Side-chain edits to a minibinder against a bacterial heme-binding protein

The target was a heme-binding protein from Gammaproteobacteria.

Target sequence: MITLKDAQKIVEGCLKKAREENMNPITIAVLDTRGVLVSSAMEDNSALIRPDIAFAKAWGCVGIGFSSRTMRDLYGAQPEQTHFFNAARAISGNKIAPSPGGIMIKKGDDVIGSVGVSGDLPDRDEICAIAGVEAAGLSYQI

Starting binder sequence: GSPIFDEIMAALRDVGAEYERTGDVMDYIAAVDLVEYRAEKGLSPEEKARFDAALREQQERDLNV

A model of the two together, with the target as the first chain:
């Protein structure tokens, strides 16, 4: 599982990347493989809903096994998957956000947790999440 | 803009209007993701930039309540 120390490095890396790219204010959530929040930060003026979105982007990575981009792409390419998405969202308690910005954190071949970013456009959120994981010296999976 | 751009922009506005009516943020995110998928596949780079600006403005307005 991801350690607190590495989770904090990821959060700081995301914050640094967000300011380098002049992103809208973000919220970051780093979860372990149980889907439990390990570390989080909310930039000043990040919108009230952003923590829940960031958490849901990350939770799906470990709870369902797909990055939030893959979830978006499955629904976008196959409208019949809407029933599955709605059921999974309800069963999970609204812990799935099928919008880029949530990625798995890897050490070697092992998924050790996930990170979710919300605050700007989803593609920018994802770039920010990647930068945070790399700043901690870890690999990621989308 | 092009006909596909006009359709996608209308869809984005419709998603925002539905959120204003319901307040269901997770439905909004799911609906926006489908519109973003269409934009990613169907728009030129210039049209995509215009779409992205409109999406950012909508989310700042709608999700900052």
């Amino acid at each position: 599982m991801i350690t607190l120390k590495d989770a904090q490095k990821i959060v700081e890396g995301c914050l640094k990347k967000a300011r380098e790219e002049n992103m809208n204010p973000i919220t970051i959530a780093v979860l372990d493989t149980r889907g439990v929040l390990v570390s989080s930060a909310m930039e000043d003026n990040s919108a009230l809903i952003r923590p829940d979105i960031a958490f849901a982007k990350a939770w799906g990575c470990v709870g369902i096994g797909f990055s939030s981009r893959t979830m978006r792409d499955l629904y976008g390419a196959q409208p019949e998957q809407t029933h599955f998405f709605n059921a999974a969202r309800a069963i999970s308690g609204n812990k799935i956000a099928p919008s880029p910005g949530g990625i798995m954190i890897k050490k070697g071949d092992d998924v050790i947790g996930s990170v979710g970013v919300s605050g700007d456009l989803p593609d920018r959120d994802e770039i920010c999440a990647i930068a945070g994981v790399e700043a901690a010296g870890l690999s990621y999976q989308i | 803009g092009s006909p596909i751009f006009d359709e996608i922009m209308a869809a984005l506005r419709d998603v925002g209007a539905e959120y204003e009516r319901t307040g269901d943020v997770m439905d909004y995110i799911a609906a926006v993701d489908l519109v973003e998928y269409r934009a990613e596949k169907g728009l030129s780079p210039e049209e995509k930039a215009r779409f992205d600006a409109a999406l950012r403005e909508q989310q700042e307005r709608d999700l900052n309540v």

All structures and changes in binding described here were computed, and none was measured.

The first round made the edit M26K, and predicted binding was weaker than for the starting design, which remained the incumbent, or best design so far. M26, in the binder's second helix, had rested against the target's R89 and N94, with a backbone hydrogen bond to R89. The lysine variant could not be placed reliably, although a positive charge beside that arginine is a plausible liability.

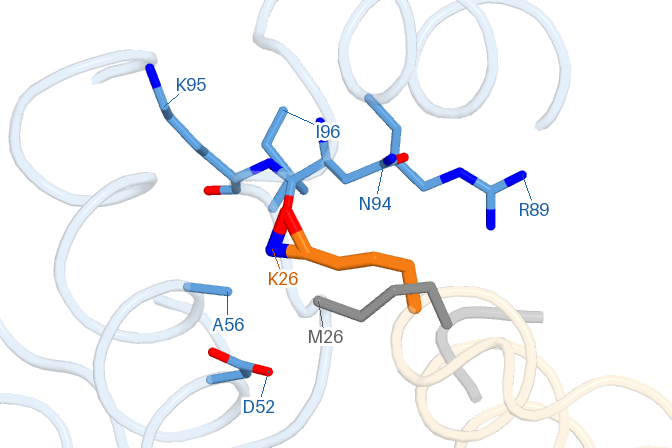
M26K near target R89, N94, K95 and I96, with the old side chain in gray, the new one in orange and target residues in blue. Here and below, any dashes link polar atoms that lie close in one sampled model; the description keeps to bonds found in a majority of the models.

Y37D, farther along the same helix, was predicted to be damaging. The tyrosine had lain across R72, D73, G76 and A77 of a target helix. No dependable complex emerged with aspartate, which would cover little of that surface and could bring a negative charge close to D73.

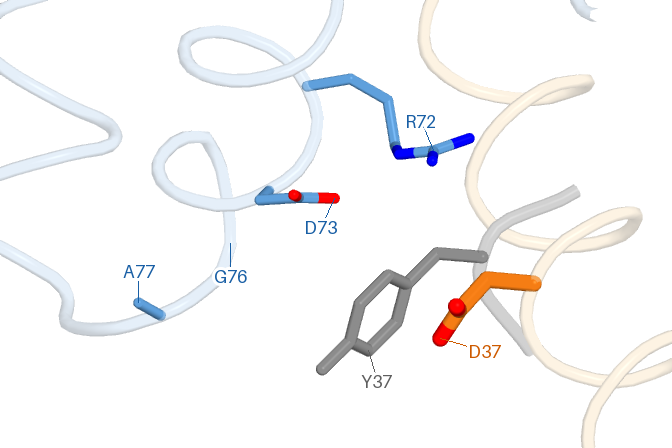
Y37D beside target R72, D73, G76 and A77.

The next edit, E36I, was predicted to be tolerated, with no gain to displace the incumbent. Isoleucine met the target's P122 as glutamate had, although the binder's E40 lost its salt bridge to target R69. Position 36 did not appear to need an acid in this setting.

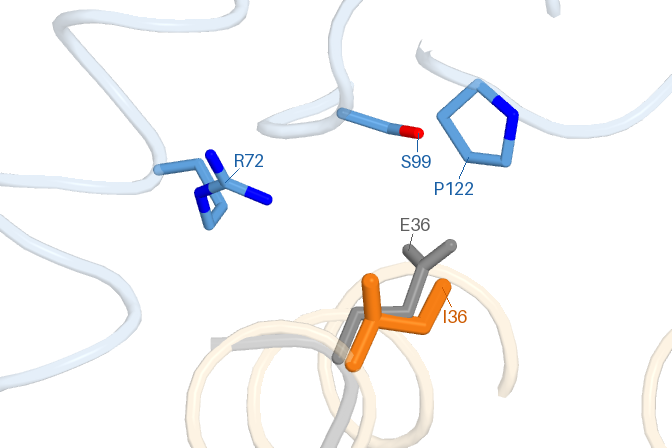
E36I with target R72, S99 and P122.

With Y37F, predicted binding was weaker. Phenylalanine retained the ring that had covered the target from R72 to A77, yet the variant had no reliable placement. This pointed to a role for the hydroxyl, although the tyrosine's contacts included no hydrogen bond to explain it.

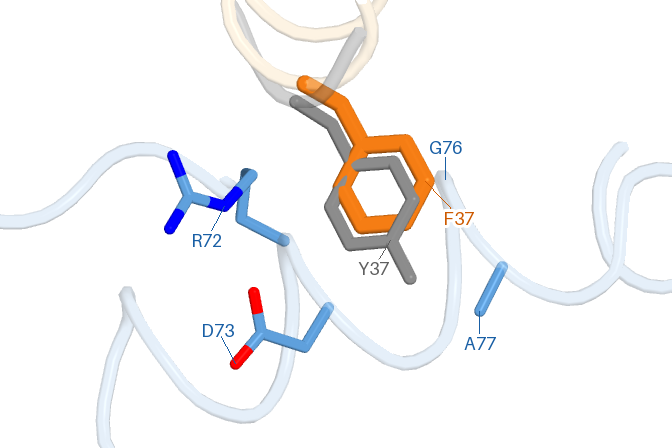
Y37F against target R72, D73, G76 and A77.

Y37L also weakened predicted binding and left the arrangement of the complex uncertain. Leucine has neither the flat ring nor the polar tip of tyrosine, so hydrophobicity alone seemed insufficient for this patch of the target.

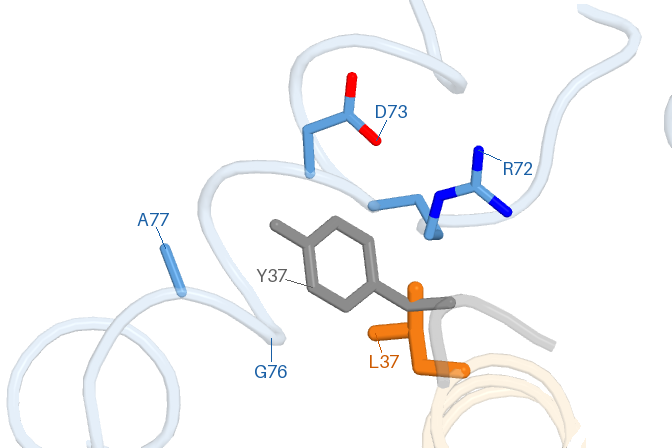
Y37L alongside target R72, D73, G76 and A77.

In the binder's third helix, D52G was predicted to be damaging. The aspartate had touched the target's L121, and the glycine variant gave no trustworthy pose. Glycine removes the side chain and tends to destabilize helices, and either effect could have contributed.

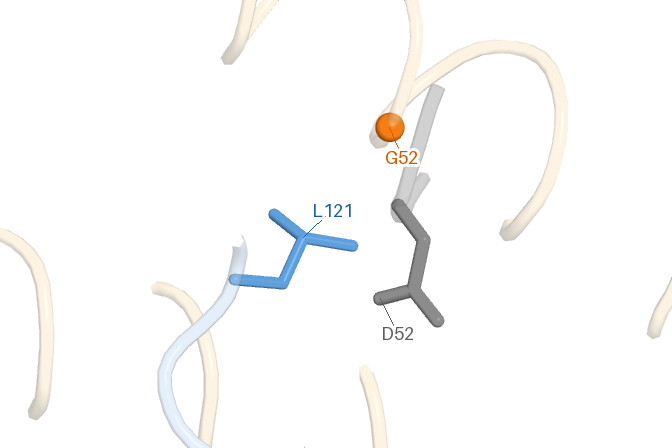
D52G near target L121.

L55F, a turn farther on, gave stronger predicted binding and became the incumbent. Leucine had reached only the target's L121, whereas phenylalanine also met P122. Aromatic rings sit well against proline, and the broader nonpolar contact probably accounted for the gain. The binder's E36 meanwhile left P122 and formed a salt bridge with target R72.

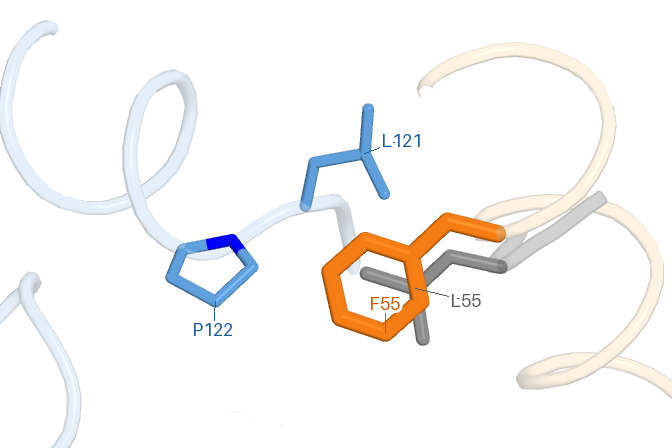
L55F with target L121 and P122.

The following round introduced E60D, which was predicted to be advantageous and was carried forward with F55. Both acids, in the third helix, formed a hydrogen bond to N24 in a target loop. The shorter aspartate may have held that bond with less loss of flexibility, but the contacts themselves showed no difference.

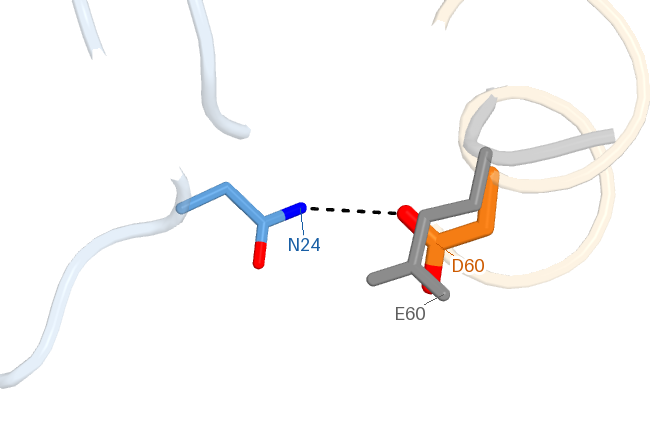
E60D beside target N24.

For M26Q/D33Y, predicted binding was much weaker. Glutamine kept the contacts of position 26 with the target's R89 and N94 but lost one with A97. In the second helix, D33 had touched target R72, P98 and S99 and formed a hydrogen bond to S99; tyrosine gave up that bond and R72, and extended to P122. The binder's Q59 and N64 also lost their hydrogen bonds to target R50. The bulky ring may have displaced the binder, but its effect could not be separated from that of M26Q.

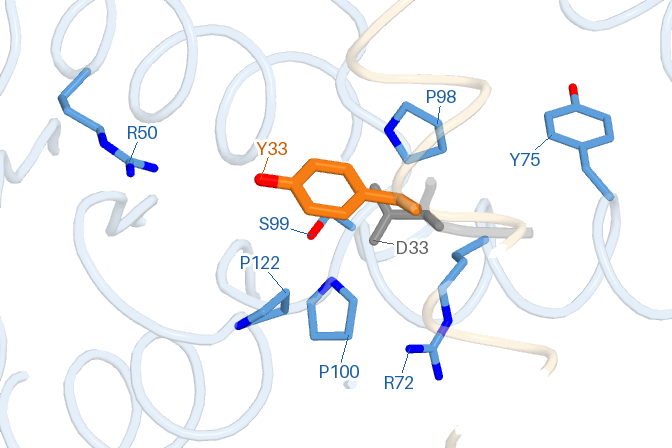
D33Y among target R50, R72, Y75, P98, S99, P100 and P122.

F55M was predicted to be severely damaging. Methionine still reached the target's L121 and P122, while hydrogen bonds from the binder's A30 to target Y75 and from its Q59 to target R50 disappeared. Simply reaching the proline was apparently not enough, and the flat, rigid ring may have fitted better than a flexible chain.

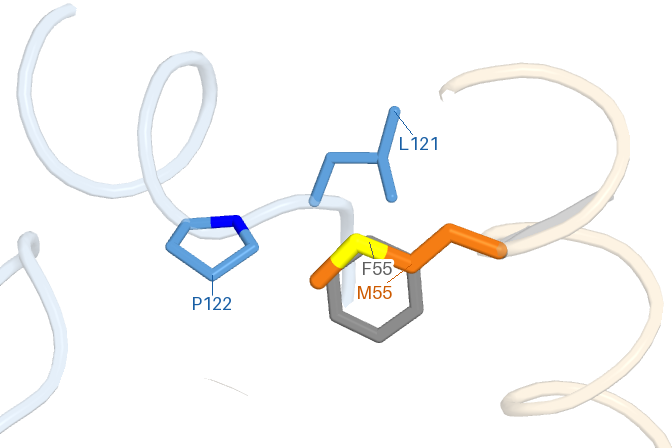
F55M against target L121 and P122.

Predicted binding was also far weaker with F55V/L63F. Valine kept the target's L121 but fell short of P122. Near the end of the third helix, phenylalanine at 63 added target R50 to the I49 contact made by leucine, and the binder's N64 lost its hydrogen bond to R50. The result was consistent with a preference for a ring at 55, though L63F may have shared responsibility.

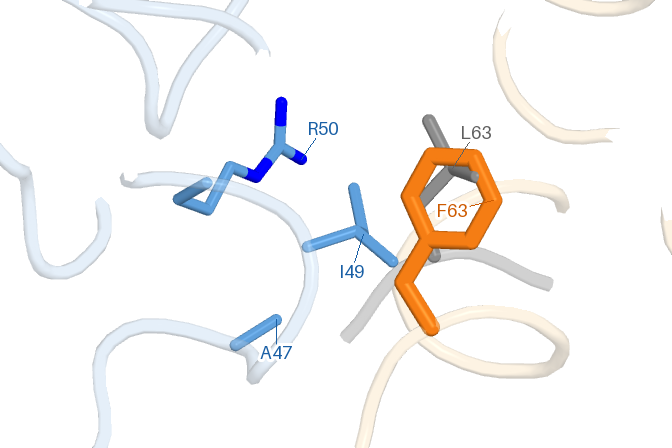
L63F near target A47, I49 and R50.

Q59H left predicted binding essentially unchanged, and the incumbent stood. From the third helix, glutamine had formed hydrogen bonds to the target's R50 and the backbone of D120. Histidine lay against L121 and P122 instead, which suggested that those bonds were dispensable or that the new contacts offset their loss.

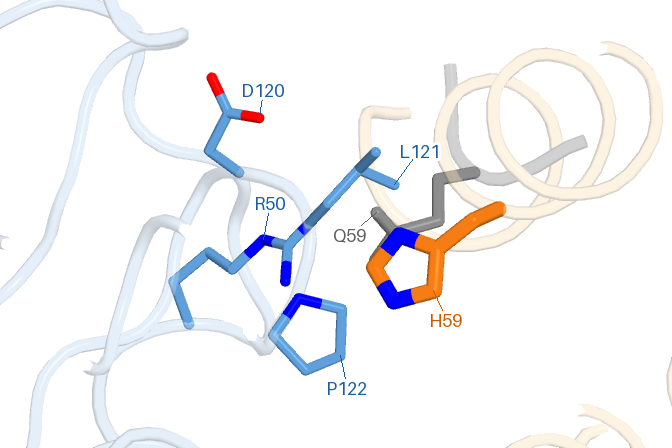
Q59H with target R50, D120, L121 and P122.

The pair A31V/E36R was predicted to be damaging. The binder's A31 had only grazed target Y75, and valine made no persistent contact. Arginine at 36 met the target's P122 and formed a salt bridge with D123, but replaced the salt bridge to R72 with a close approach of like charges. The binder's E40 also lost its pairing with target R69. Repulsion from R72 may have outweighed the new attraction, although neither edit was tested alone.

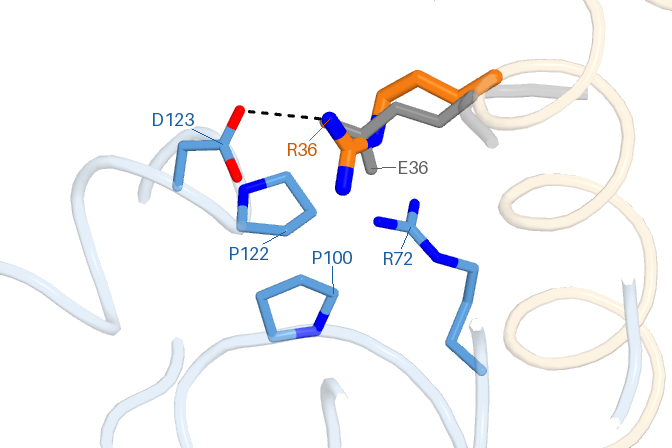
E36R among target R72, P100, P122 and D123.

D33A/R56K strengthened predicted binding, and both edits entered the incumbent. Alanine at 33 touched only the target's R72, giving up P98 and the hydrogen bond to S99, while the binder's A30 came against P98 and its E36 returned to P122. In the third helix, lysine at 56 kept the contact with target L121, exchanged the salt bridge to D120 for a hydrogen bond to N24, and no longer lay near the positive R124. The gain could have come from removing a partly buried acid, from easing repulsion, or from both.

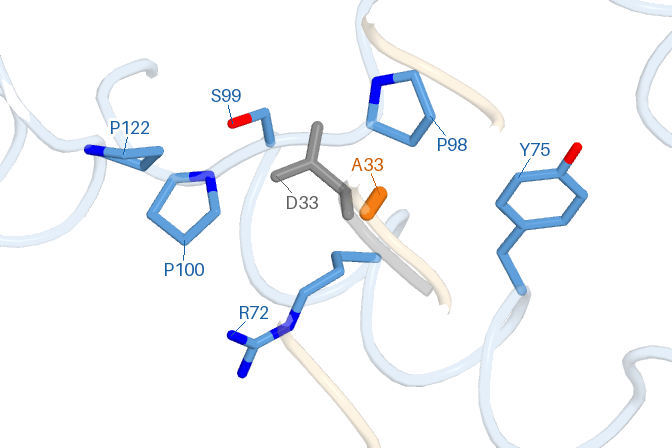
D33A with target R72, Y75, P98, S99, P100 and P122.

D52Q/N64S was predicted to be tolerated but was not retained. Glutamine at 52 only brushed the target's L121, as aspartate did in the incumbent, so the earlier result with glycine may have reflected helix stability more than a need for charge. In the binder's terminal loop, serine at 64 lost the hydrogen bond to target R50 and lay lightly against A47. A new backbone hydrogen bond between binder V65 and target L48 may have compensated.

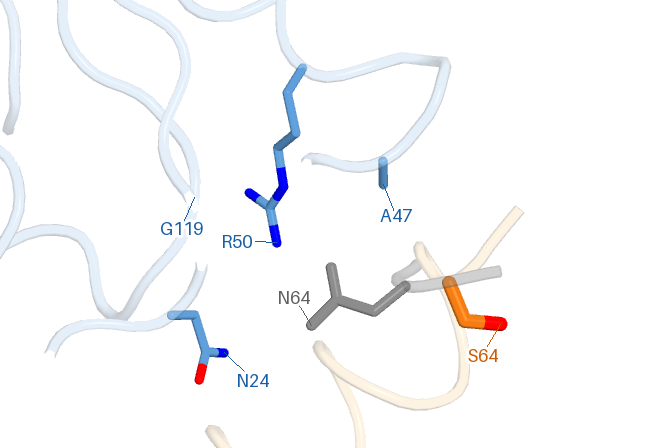
N64S near target N24, A47, R50 and G119.

With E40D, predicted binding was about the same, and the incumbent was kept. Both acids, in the second helix, formed salt bridges with the target's R69 and R72 while lying near the negative D123. The flexible arginines could presumably accommodate either length.

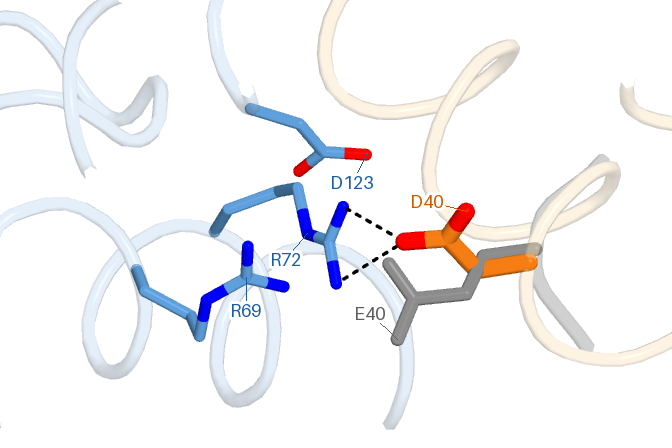
E40D with target R69, R72 and D123.

Y37Q/V65L made predicted binding much weaker, and the variant could not be positioned with confidence. Glutamine removed the ring that had covered the target's R72, D73, G76 and A77, whereas the terminal V65 had made only slight contact with target A47. The earlier edits at 37 made Y37Q the likelier cause, without excluding V65L.

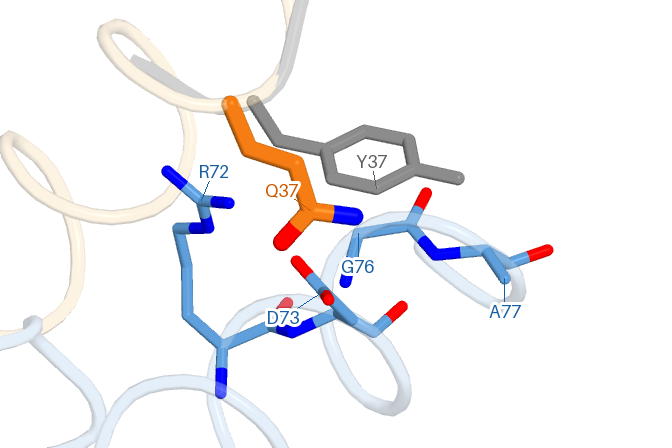
Y37Q, with the variant laid onto the earlier design's pose, beside target R72, D73, G76 and A77.

On its own, E36K was predicted to be highly damaging. Glutamate had rested against the target's P122, and no reliable complex was obtained with lysine. As with arginine at this position, a positive charge close to target R72 was a plausible cause.

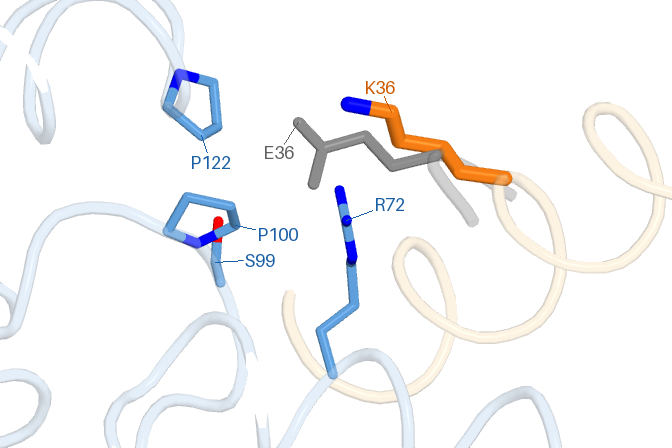
E36K near target R72, S99, P100 and P122.

For E36M/N64W, predicted binding was weaker. Methionine preserved the contact with the target's P122, while tryptophan at 64 lost the hydrogen bond to R50 and scarcely reached A47. Isoleucine at 36 and the loss of that bond had each been tolerated in other settings, so the contacts did not explain the decline or assign it to either edit.

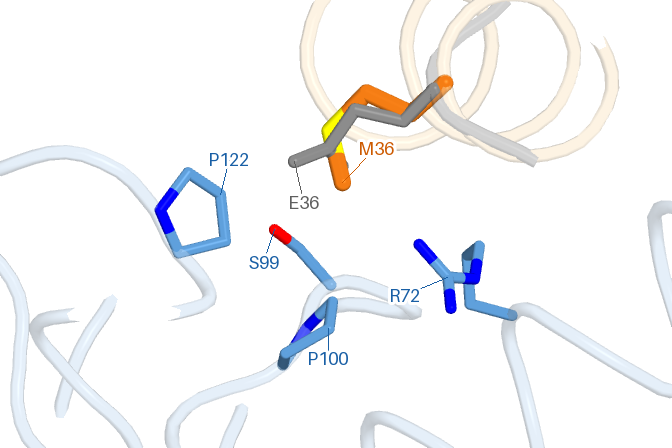
E36M with target R72, S99, P100 and P122.

The best design overall was the incumbent established by D33A/R56K, which also carried L55F and E60D. Its interface was modelled with confidence, and its predicted binding was much stronger than that of the starting design.

Final binder sequence: GSPIFDEIMAALRDVGAEYERTGDVMDYIAAVALVEYRAEKGLSPEEKARFDAAFKEQQDRDLNV

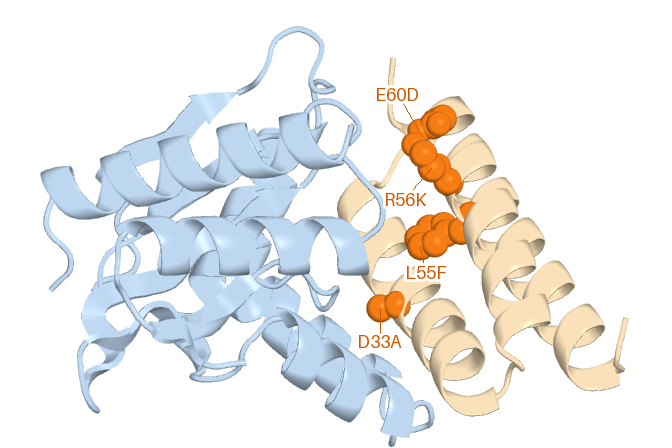
The whole final complex, with the target in pale blue, the binder in pale orange and the side chains that differ from the start as orange spheres.

Taken together, the predictions favored aromatic residues at binder positions 37 and 55. Tyrosine at 37 covered the target helix from R72 to A77, and even phenylalanine did not replace it. Phenylalanine at 55 spanned target L121 and P122 and was preferred to leucine and methionine. Aspartate at 60 was favored over glutamate opposite target N24, and alanine at 33 with lysine at 56 was favored as a pair. Either acid served at 40, facing target R69 and R72, and methionine was the preferred residue among those tried at 26, beside target R89, N94 and A97. The binder's V25, I29 and L34 lay against target I49, I53 and Y75, respectively, and its D27 paired with R89, but their importance was not tested.

The predictions argued against positive charge at binder positions 26 and 36, near the target's arginines, against glycine at 52 and, less certainly, against a bulky ring at 33. They allowed more freedom at 59 and 64, where hydrogen bonds to target R50 could be exchanged for other contacts with little change in predicted binding.